# A minibinder against an OmpA family protein

The starting design is an 81-residue minibinder that rests two helices against loops of its target, an OmpA family protein from Comamonadaceae.

Starting design: QRFSPEQLRQIRAALRQMRSTYGRRIARARRRHDPAKAARARRLLREEMRDHVREYEEAAGLSDGDGNGDPAALALLEEDQ

Target, possibly one domain of the full protein: MVQQLKTPPRLRSLRNLAVEATGGAQAQAPERPSLSLLIQFDFNSARVRPQSQQALLNLSQALLTPELASSRFAVEGHTDAKGNEDYNLKLSAQRAQAVADFLKARGVTEERLVAAGKGATELANSESPYAPENRRVRIVNLN

This is the structural model for those sequences.
Amino acid sequence: MVQQLKTPPRLRSLRNLAVEATGGAQAQAPERPSLSLLIQFDFNSARVRPQSQQALLNLSQALLTPELASSRFAVEGHTDAKGNEDYNLKLSAQRAQAVADFLKARGVTEERLVAAGKGATELANSESPYAPENRRVRIVNLN
Amino acid sequence: QRFSPEQLRQIRAALRQMRSTYGRRIARARRRHDPAKAARARRLLREEMRDHVREYEEAAGLSDGDGNGDPAALALLEEDQ
């Protein structure tokens, strides 16, 4: 967890120059370090199932290490494509908040966490839009 | 135990959505003469429909240990399009 979420060493000038030289229309911000977790929730609920609580505990411990202690993180909820888009956005936001609340109860300060729902707008596997790997929580280093 | 009429309506609606999504992919693959892509879409459709019913059964507290689910739900899974 810690290695996937760490900000890489600051060799910023060489990579940024190469991106700027290749053109602006294709330029995207560098991808932030992130980690996807297949957190199990009760059906149509933001309640985390017991088998996923250890993964969230491990995440909280990683976020409290010295390597990550100065970083802020987005907690993104993601659904599969079943059902209504607005409902999925709401459900994913509630799930993201439930994960953030779990981390806060474990000592990760609230200002370090930003909960967001993505619904089904960013599928992990767009070829299989209803597959369970799309139902995930993505942790993104915002620094 | 068996699904309630409301639960069966919800299952049917979700399966209809899946069939529509993959049906469009299958039709597109056939127009483009790509039978491998059509076959893959059919496999994904079947797997995802089965997984949805299983997940709904578990959430509703119904047993799936004997391998025999609700006959009405099984019929929904085995409908040919």
């Amino acid at each position: 967890m810690v290695q996937q979420l760490k900000t890489p060493p600051r060799l910023r000038s060489l990579r940024n120059l190469a991106v700027e030289a290749t053109g602006g229309a294709q330029a995207q911000a560098p991808e932030r370090p992130s980690l996807s977790l297949l957190i199990q929730f009760d059906f149509n609920s933001a309640r985390v199932r017991p088998q996923s609580q250890q993964a969230l505990l491990n995440l909280s411990q990683a976020l409290l290490t010295p390597e990550l202690a100065s970083s802020r993180f987005a907690v993104e909820g993601h659904t599969d494509a079943k059902g209504n888009e607005d409902y999925n956005l709401k459900l994913s936001a509630q799930r993201a908040q439930a994960v953030a609340d779990f981390l806060k109860a474990r000592g990760v300060t609230e200002e370090r966490l930003v909960a967001a729902g993505k619904g089904a707008t960013e599928l992990a596997n767009s070829e299989s839009p209803y597959a369970p790997e799309n139902r995930r929580v993505r942790i993104v280093n915002l620094n | 135990q068996r699904f309630s009429p409301e639960q069966l309506r919800q299952i049917r609606a979700a399966l209809r959505q899946m069939r529509s999504t993959y049906g469009r992919r299958i039709a597109r693959a056939r127009r483009r003469h790509d039978p491998a892509k059509a076959a893959r879409a059919r496999r994904l459709l079947r797997e995802e429909m089965r997984d949805h019913v299983r997940e709904y059964e578990e959430a509703a507290g119904l047993s799936d240990g004997d391998g025999n689910g609700d006959p009405a739900a099984l019929a929904l899974l085995e409908e040919d399009q």

Binder helix 1 meets the target's A81–G83 loop and the stretch from S126 to Y130. Helix 2 also contacts both loops and reaches the target's F43 and R135. All structures and outcomes here are computed predictions, not measurements.

Each round makes one or two swaps in the reference, the best design so far. Swaps always name binder residues.

## Round 1: Y22S+R40Y

Binder Y22 lies against target Y130, and binder R40 forms a salt bridge with target E127. With Y22S+R40Y, the binder is predicted to hold the target far less firmly. No reliable pose emerges, and the reference stays. Losing the ring, the charge pair or both could be responsible.

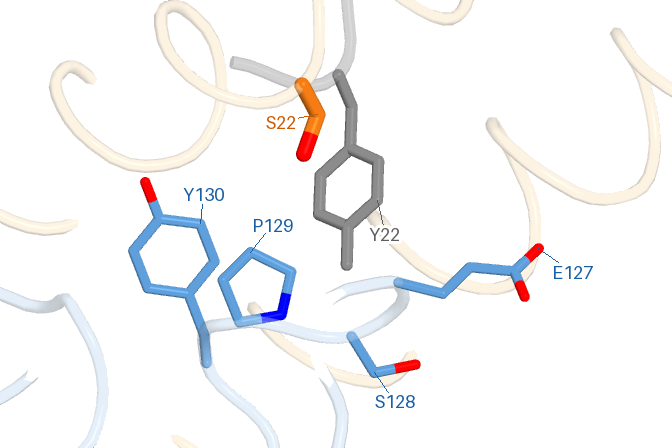
Y22S laid onto the reference pose beside target E127–Y130, with the old side chain gray, the new one orange and target residues blue. Dashes in these pictures mark polar contacts in a single prediction; a bond that most other predictions lack is treated as absent in the text.

## Round 2: R25M+E47R

Binder R25 touches target E127 and hydrogen-bonds to the backbone of S126 and E127, while binder E47 has no steady contact. R25M+E47R makes a better predicted binder and becomes the reference.

M25 keeps only the contact with E127, and R47 finds no steady partner. Binder Y22 gains target P129, while binder Q17 loses target Y130. These contacts do not clearly explain the gain or say which swap supplies it.

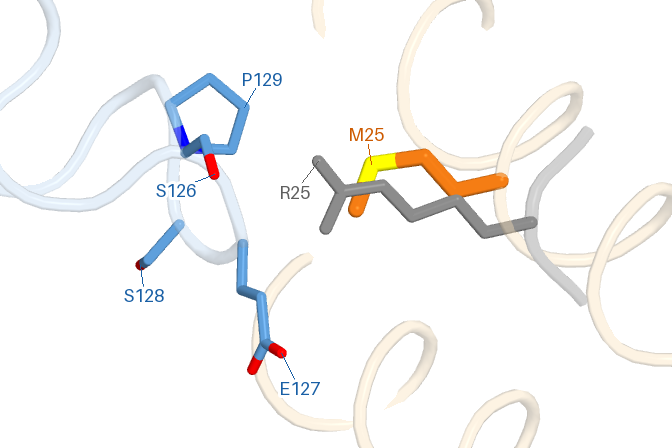
R25M beside target S126–P129.

## Round 3: M18K+E48D

Binder M18 sits against target K82 and Y130. Binder E48 hydrogen-bonds to target S128 and touches Y130. Predicted binding is greatly diminished by M18K+E48D, so the reference stands.

The complex cannot be modelled with confidence. Lysine would put a positive charge beside K82, and aspartate may be too short to reach S128.

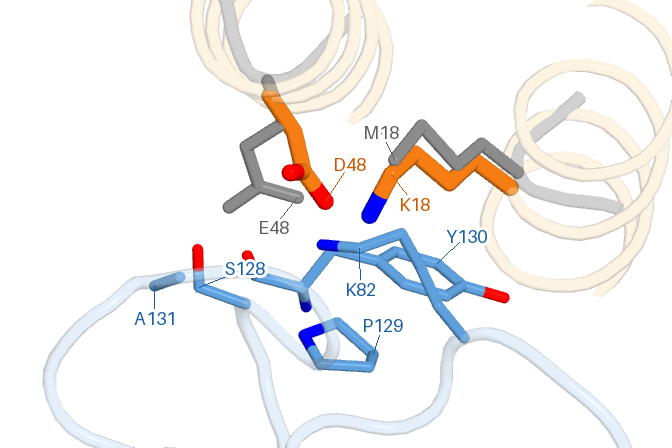
M18K+E48D laid onto the reference pose near target K82 and S128–A131.

## Round 4: Q17E

Binder Q17 hydrogen-bonds to the backbone of target A81 and G83 and rests against K82. With Q17E, predicted binding suffers, and the swap is dropped.

E17 keeps G83 and K82 but loses the A81 bond, and binder M18 loses contact with K82. Glutamine's amide can donate a hydrogen bond to a backbone carbonyl and charged glutamate cannot, which probably matters here.

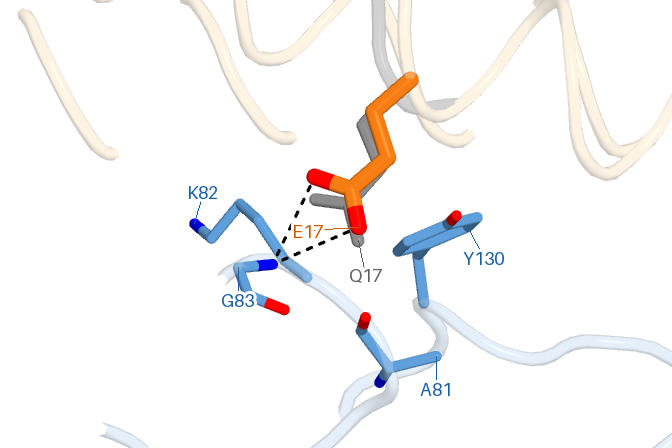
Q17E with target A81–G83 and Y130.

## Round 5: L44N+Y56R

On binder helix 2, L44 touches target S128 and Y56 touches target F43. After L44N+Y56R the modelled hold is much tighter, and this becomes the reference.

N44 hydrogen-bonds to S128 and to the backbone of target E127, while R56 stays against F43. Binder Y22 gains its own bond to the E127 backbone, and binder E48 now touches target A131. A small amide plausibly suits this polar loop better than leucine, though Y56R may contribute too.

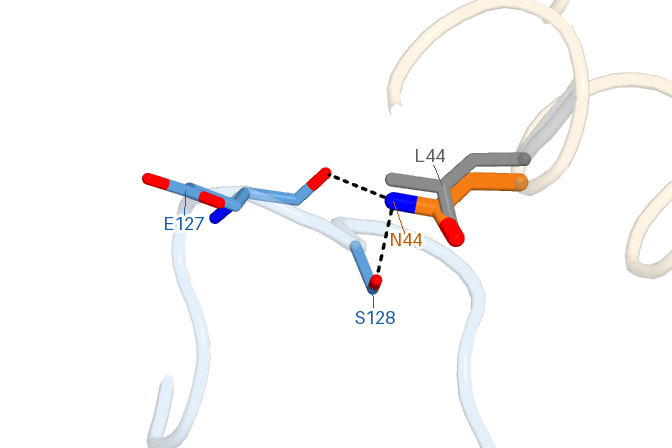
L44N beside target E127 and S128.

## Round 6: A41L

Binder A41, on helix 2, has no steady target contact. With A41L, the binder is expected to hold the target about as firmly, and the reference is unchanged.

L41 reaches target E127, and binder K37 forms a salt bridge with the same residue. Extra contacts with this already well-attended glutamate apparently add little.

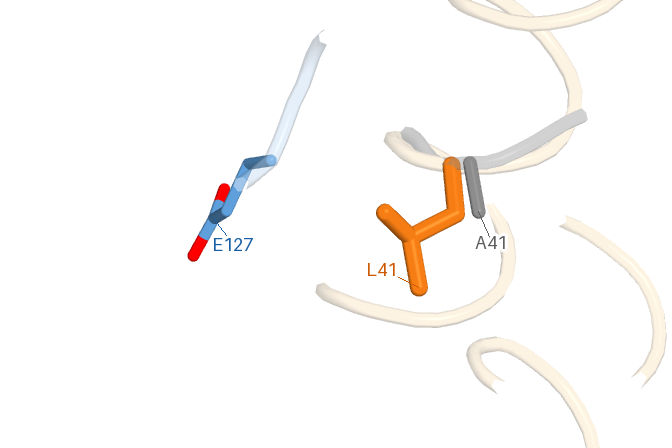
A41L beside target E127.

## Round 7: Y22V+A59L

Binder Y22 now bonds to the target's E127 backbone and lies against P129 and Y130. Binder A59 touches target F43. Y22V+A59L makes a far poorer predicted binder and is set aside.

V22 keeps only Y130, and L59 still touches F43. Binder N44 loses both hydrogen bonds, and binder Q17 loses contact with target K82. Valine lacks tyrosine's reach and hydroxyl, which may unsettle the neighboring bonds, but A59L could share the blame.

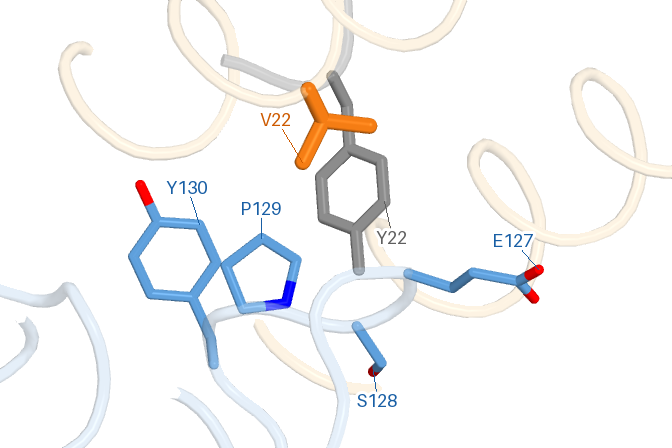
Y22V beside target E127–Y130.

## Round 8: Y22W+R40Q

Binder Y22 and R40 both engage target E127, through a backbone hydrogen bond and a salt bridge respectively. Computed binding is sharply diminished by Y22W+R40Q, and neither swap is kept.

The prediction settles on no trustworthy pose. Tryptophan is bulkier and has no hydroxyl, and glutamine cannot form a salt bridge, so either could be the cause.

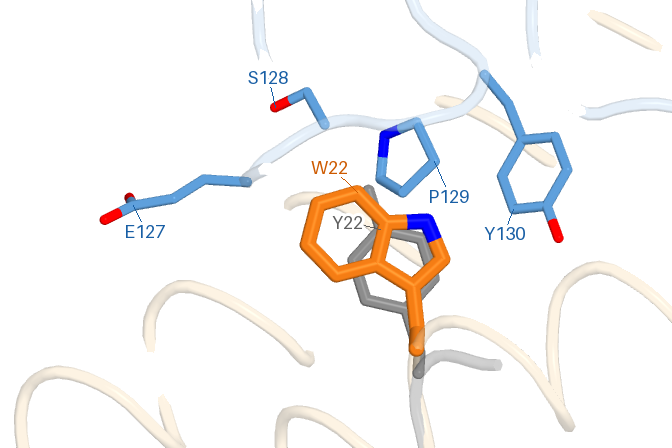
Y22W laid onto the reference pose beside target E127–Y130.

## Round 9: Q17Y+T21D

Binder Q17 bonds to the backbone of target A81 and G83, while binder T21 touches and hydrogen-bonds to target Y130. With Q17Y+T21D, predicted binding suffers badly, and the reference holds.

The binder's placement becomes uncertain. Tyrosine probably cannot reproduce the amide's two bonds, and aspartate would put a charge beside the Y130 ring.

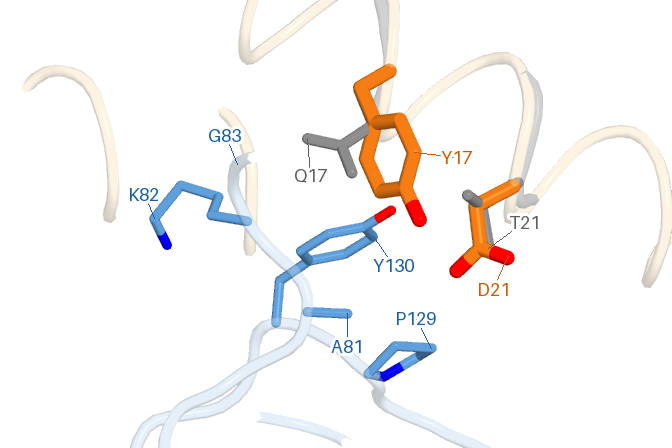
Q17Y+T21D laid onto the reference pose near target A81–G83, P129 and Y130.

## Round 10: M18Q

Binder M18 contacts both target K82 and Y130. M18Q gives a looser modelled hold and is not kept.

Q18 retains Y130 but loses K82. Methionine's nonpolar chain likely fits between the ring and the lysine's hydrocarbon stem better than a polar group does, which would also fit round 3.

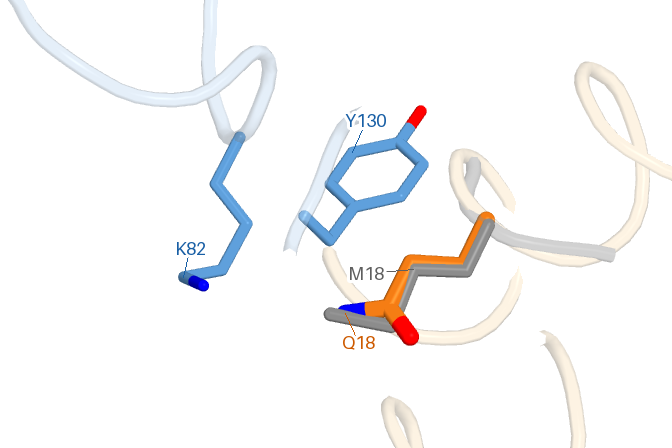
M18Q with target K82 and Y130.

## Round 11: Q17L+E58S

Binder Q17 makes its two backbone bonds to target A81 and G83, whereas binder E58 has no steady contact. With Q17L+E58S, the binder is predicted to grip much less firmly, so the reference stays.

L17 only grazes target A81, G83 and Y130, and S58 has no steady partner. Leucine's inability to form side-chain hydrogen bonds is the likelier cause, although the swaps are not separated.

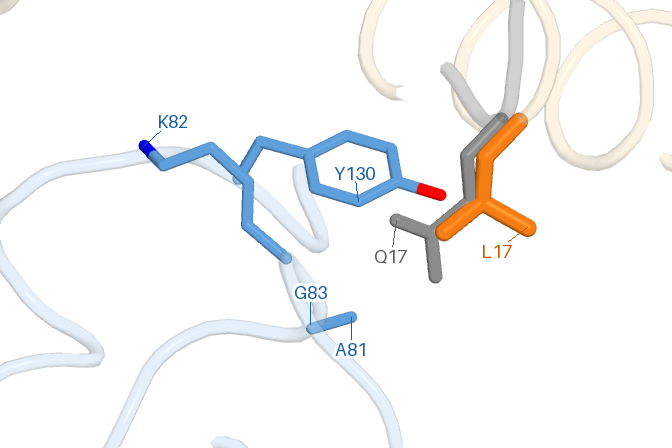
Q17L with target A81–G83 and Y130.

## Round 12: Y22I+E58D

Binder Y22 spans target E127, P129 and Y130, and binder E58 makes no lasting contact. Y22I+E58D yields a much poorer predicted binder and is dropped.

I22 still touches P129 and Y130 but loses the E127 backbone bond, as does binder N44. Binder E48 loses its packing against target S128 and its bond to the Y130 backbone. D58 stays free, and binder E55 gains target F43. Nonpolar contact at position 22 seems insufficient to support the surrounding bonds.

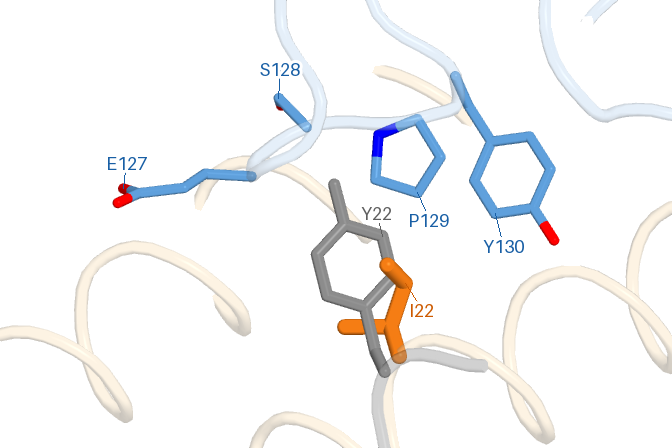
Y22I beside target E127–Y130.

## Round 13: Q17L+E55N

Binder Q17 bonds to the target's A81–G83 loop, and binder E55 forms a salt bridge with target R135. Expected binding is greatly diminished by Q17L+E55N, leaving the reference in place.

No dependable pose is found. Q17L also features in the loss of round 11, so the cost of removing the salt bridge is unknown.

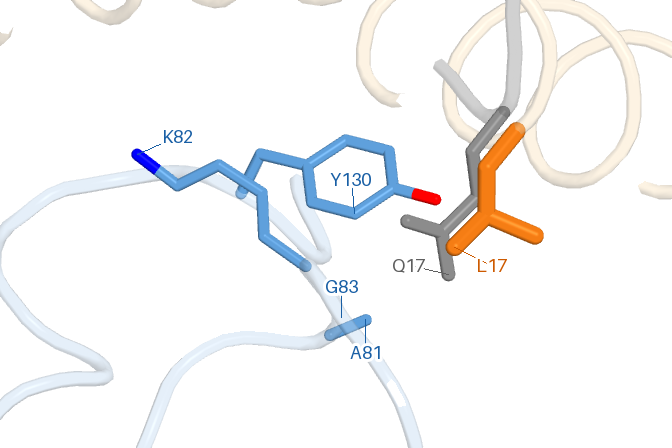
Q17L with target A81–G83 and Y130.

## Round 14: Y22F

Binder Y22 rests its ring against target P129 and Y130 and bonds to the E127 backbone. Y22F removes only the hydroxyl. Predicted binding suffers heavily, and tyrosine stays.

F22 keeps both ring contacts but loses the hydrogen bond. This isolates the hydroxyl and suggests that its absence also contributes to the losses with serine, valine, tryptophan and isoleucine, none of which can place one at the same reach.

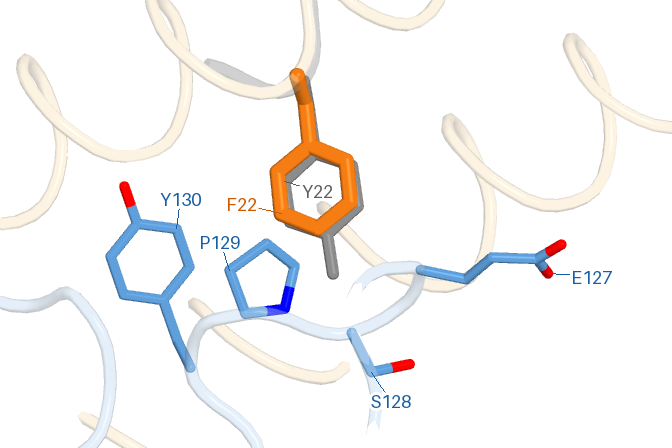
Y22F beside target E127–Y130.

## Round 15: N44R+E48A

Binder N44 bonds to target S128 and the E127 backbone. Binder E48 bonds to S128 and the Y130 backbone, and touches S128, Y130 and A131. N44R+E48A leaves the modelled hold far looser and is not adopted.

R44 keeps the S128 bond but merely touches E127, and A48 only touches Y130. Binder Y22 loses its E127 bond, M25 its E127 contact and R40 its salt bridge. A new salt bridge from binder E55 to target K82 does not compensate. The contacts along this loop appear to depend on one another.

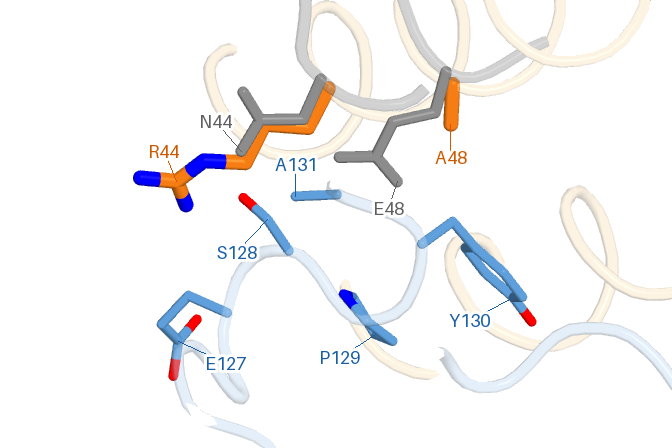
N44R+E48A beside target E127–A131.

## Round 16: R47L+E48L

Binder R47 only brushes target S128, while binder E48 bonds to S128 and the Y130 backbone. With R47L+E48L, the binder is predicted to hold on far less firmly, and the reference remains.

The model gives no credible placement. Losing E48's hydrogen bonds is the likelier cause, consistent with rounds 3 and 15, though position 48 always changes alongside another.

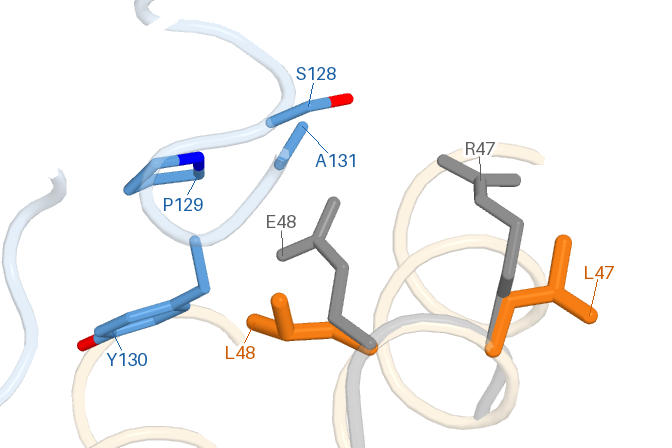
R47L+E48L laid onto the reference pose beside target S128–A131.

## Round 17: Q17L+M18Q

Binder Q17 and M18 both touch target K82, with Q17 also bonding to A81 and G83 and M18 reaching Y130. Q17L+M18Q makes a far poorer predicted binder and is discarded.

The pose is unresolved. M18Q alone causes a smaller loss, so removing Q17's amide probably adds to the damage.

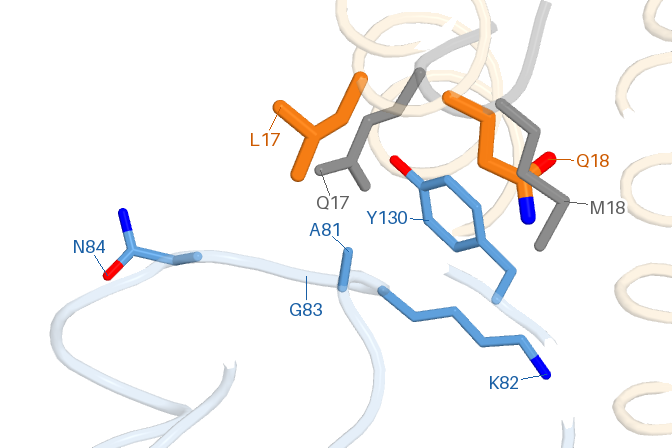
Q17L+M18Q with target A81–N84 and Y130.

## Round 18: A14T

Binder A14, on helix 1, just skims target K82. Predicted binding is enhanced by A14T, which becomes the reference.

T14 sits against K82, and binder E55 gains a salt bridge to that lysine. The slightly larger side chain may steady K82 where E55 can reach it.

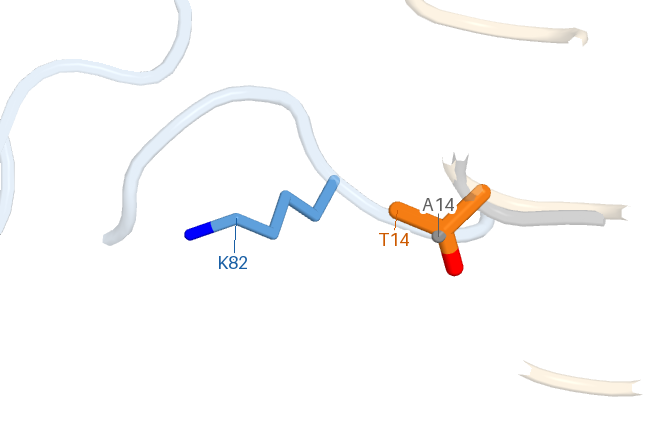
A14T beside target K82.

## The final design

The best design carries A14T+R25M+L44N+E47R+Y56R. It is predicted to bind far better than the start, with a confidently modelled interface.

Final design: QRFSPEQLRQIRATLRQMRSTYGRMIARARRRHDPAKAARARRNLRREMRDHVREREEAAGLSDGDGNGDPAALALLEEDQ

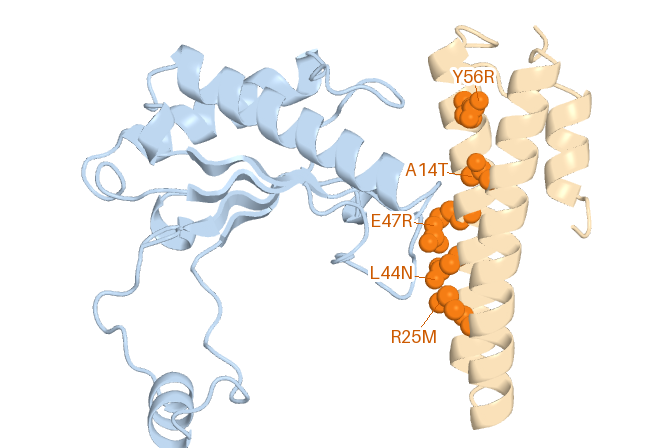
The final complex, with the target pale blue, the binder pale orange and side chains that differ from the start as orange spheres.

## What this target wants

Along the target's E127–A131 loop, the predictions favor well-placed hydrogen bonds. The clearest need is tyrosine at binder position 22, whose hydroxyl reaches the E127 backbone while its ring meets P129 and Y130. Paired swaps also point to asparagine at 44 and glutamate at 48. Binder T21, M25 and R40 complete this patch, though none is tested alone.

At the target's A81–G83 loop, the predictions favor glutamine at binder position 17 for backbone bonds, with methionine at 18 and threonine at 14 against K82. Binder E55 pairs with target K82 and R135, and binder H52, R56 and A59 cover target F43, with their individual importance unsettled.

The predictions argue against removing the hydroxyl at 22, replacing the amide at 17, putting a polar group at 18, or making 48 shorter or nonpolar. Extra contacts, like those from leucine at 41, do not by themselves improve predicted binding.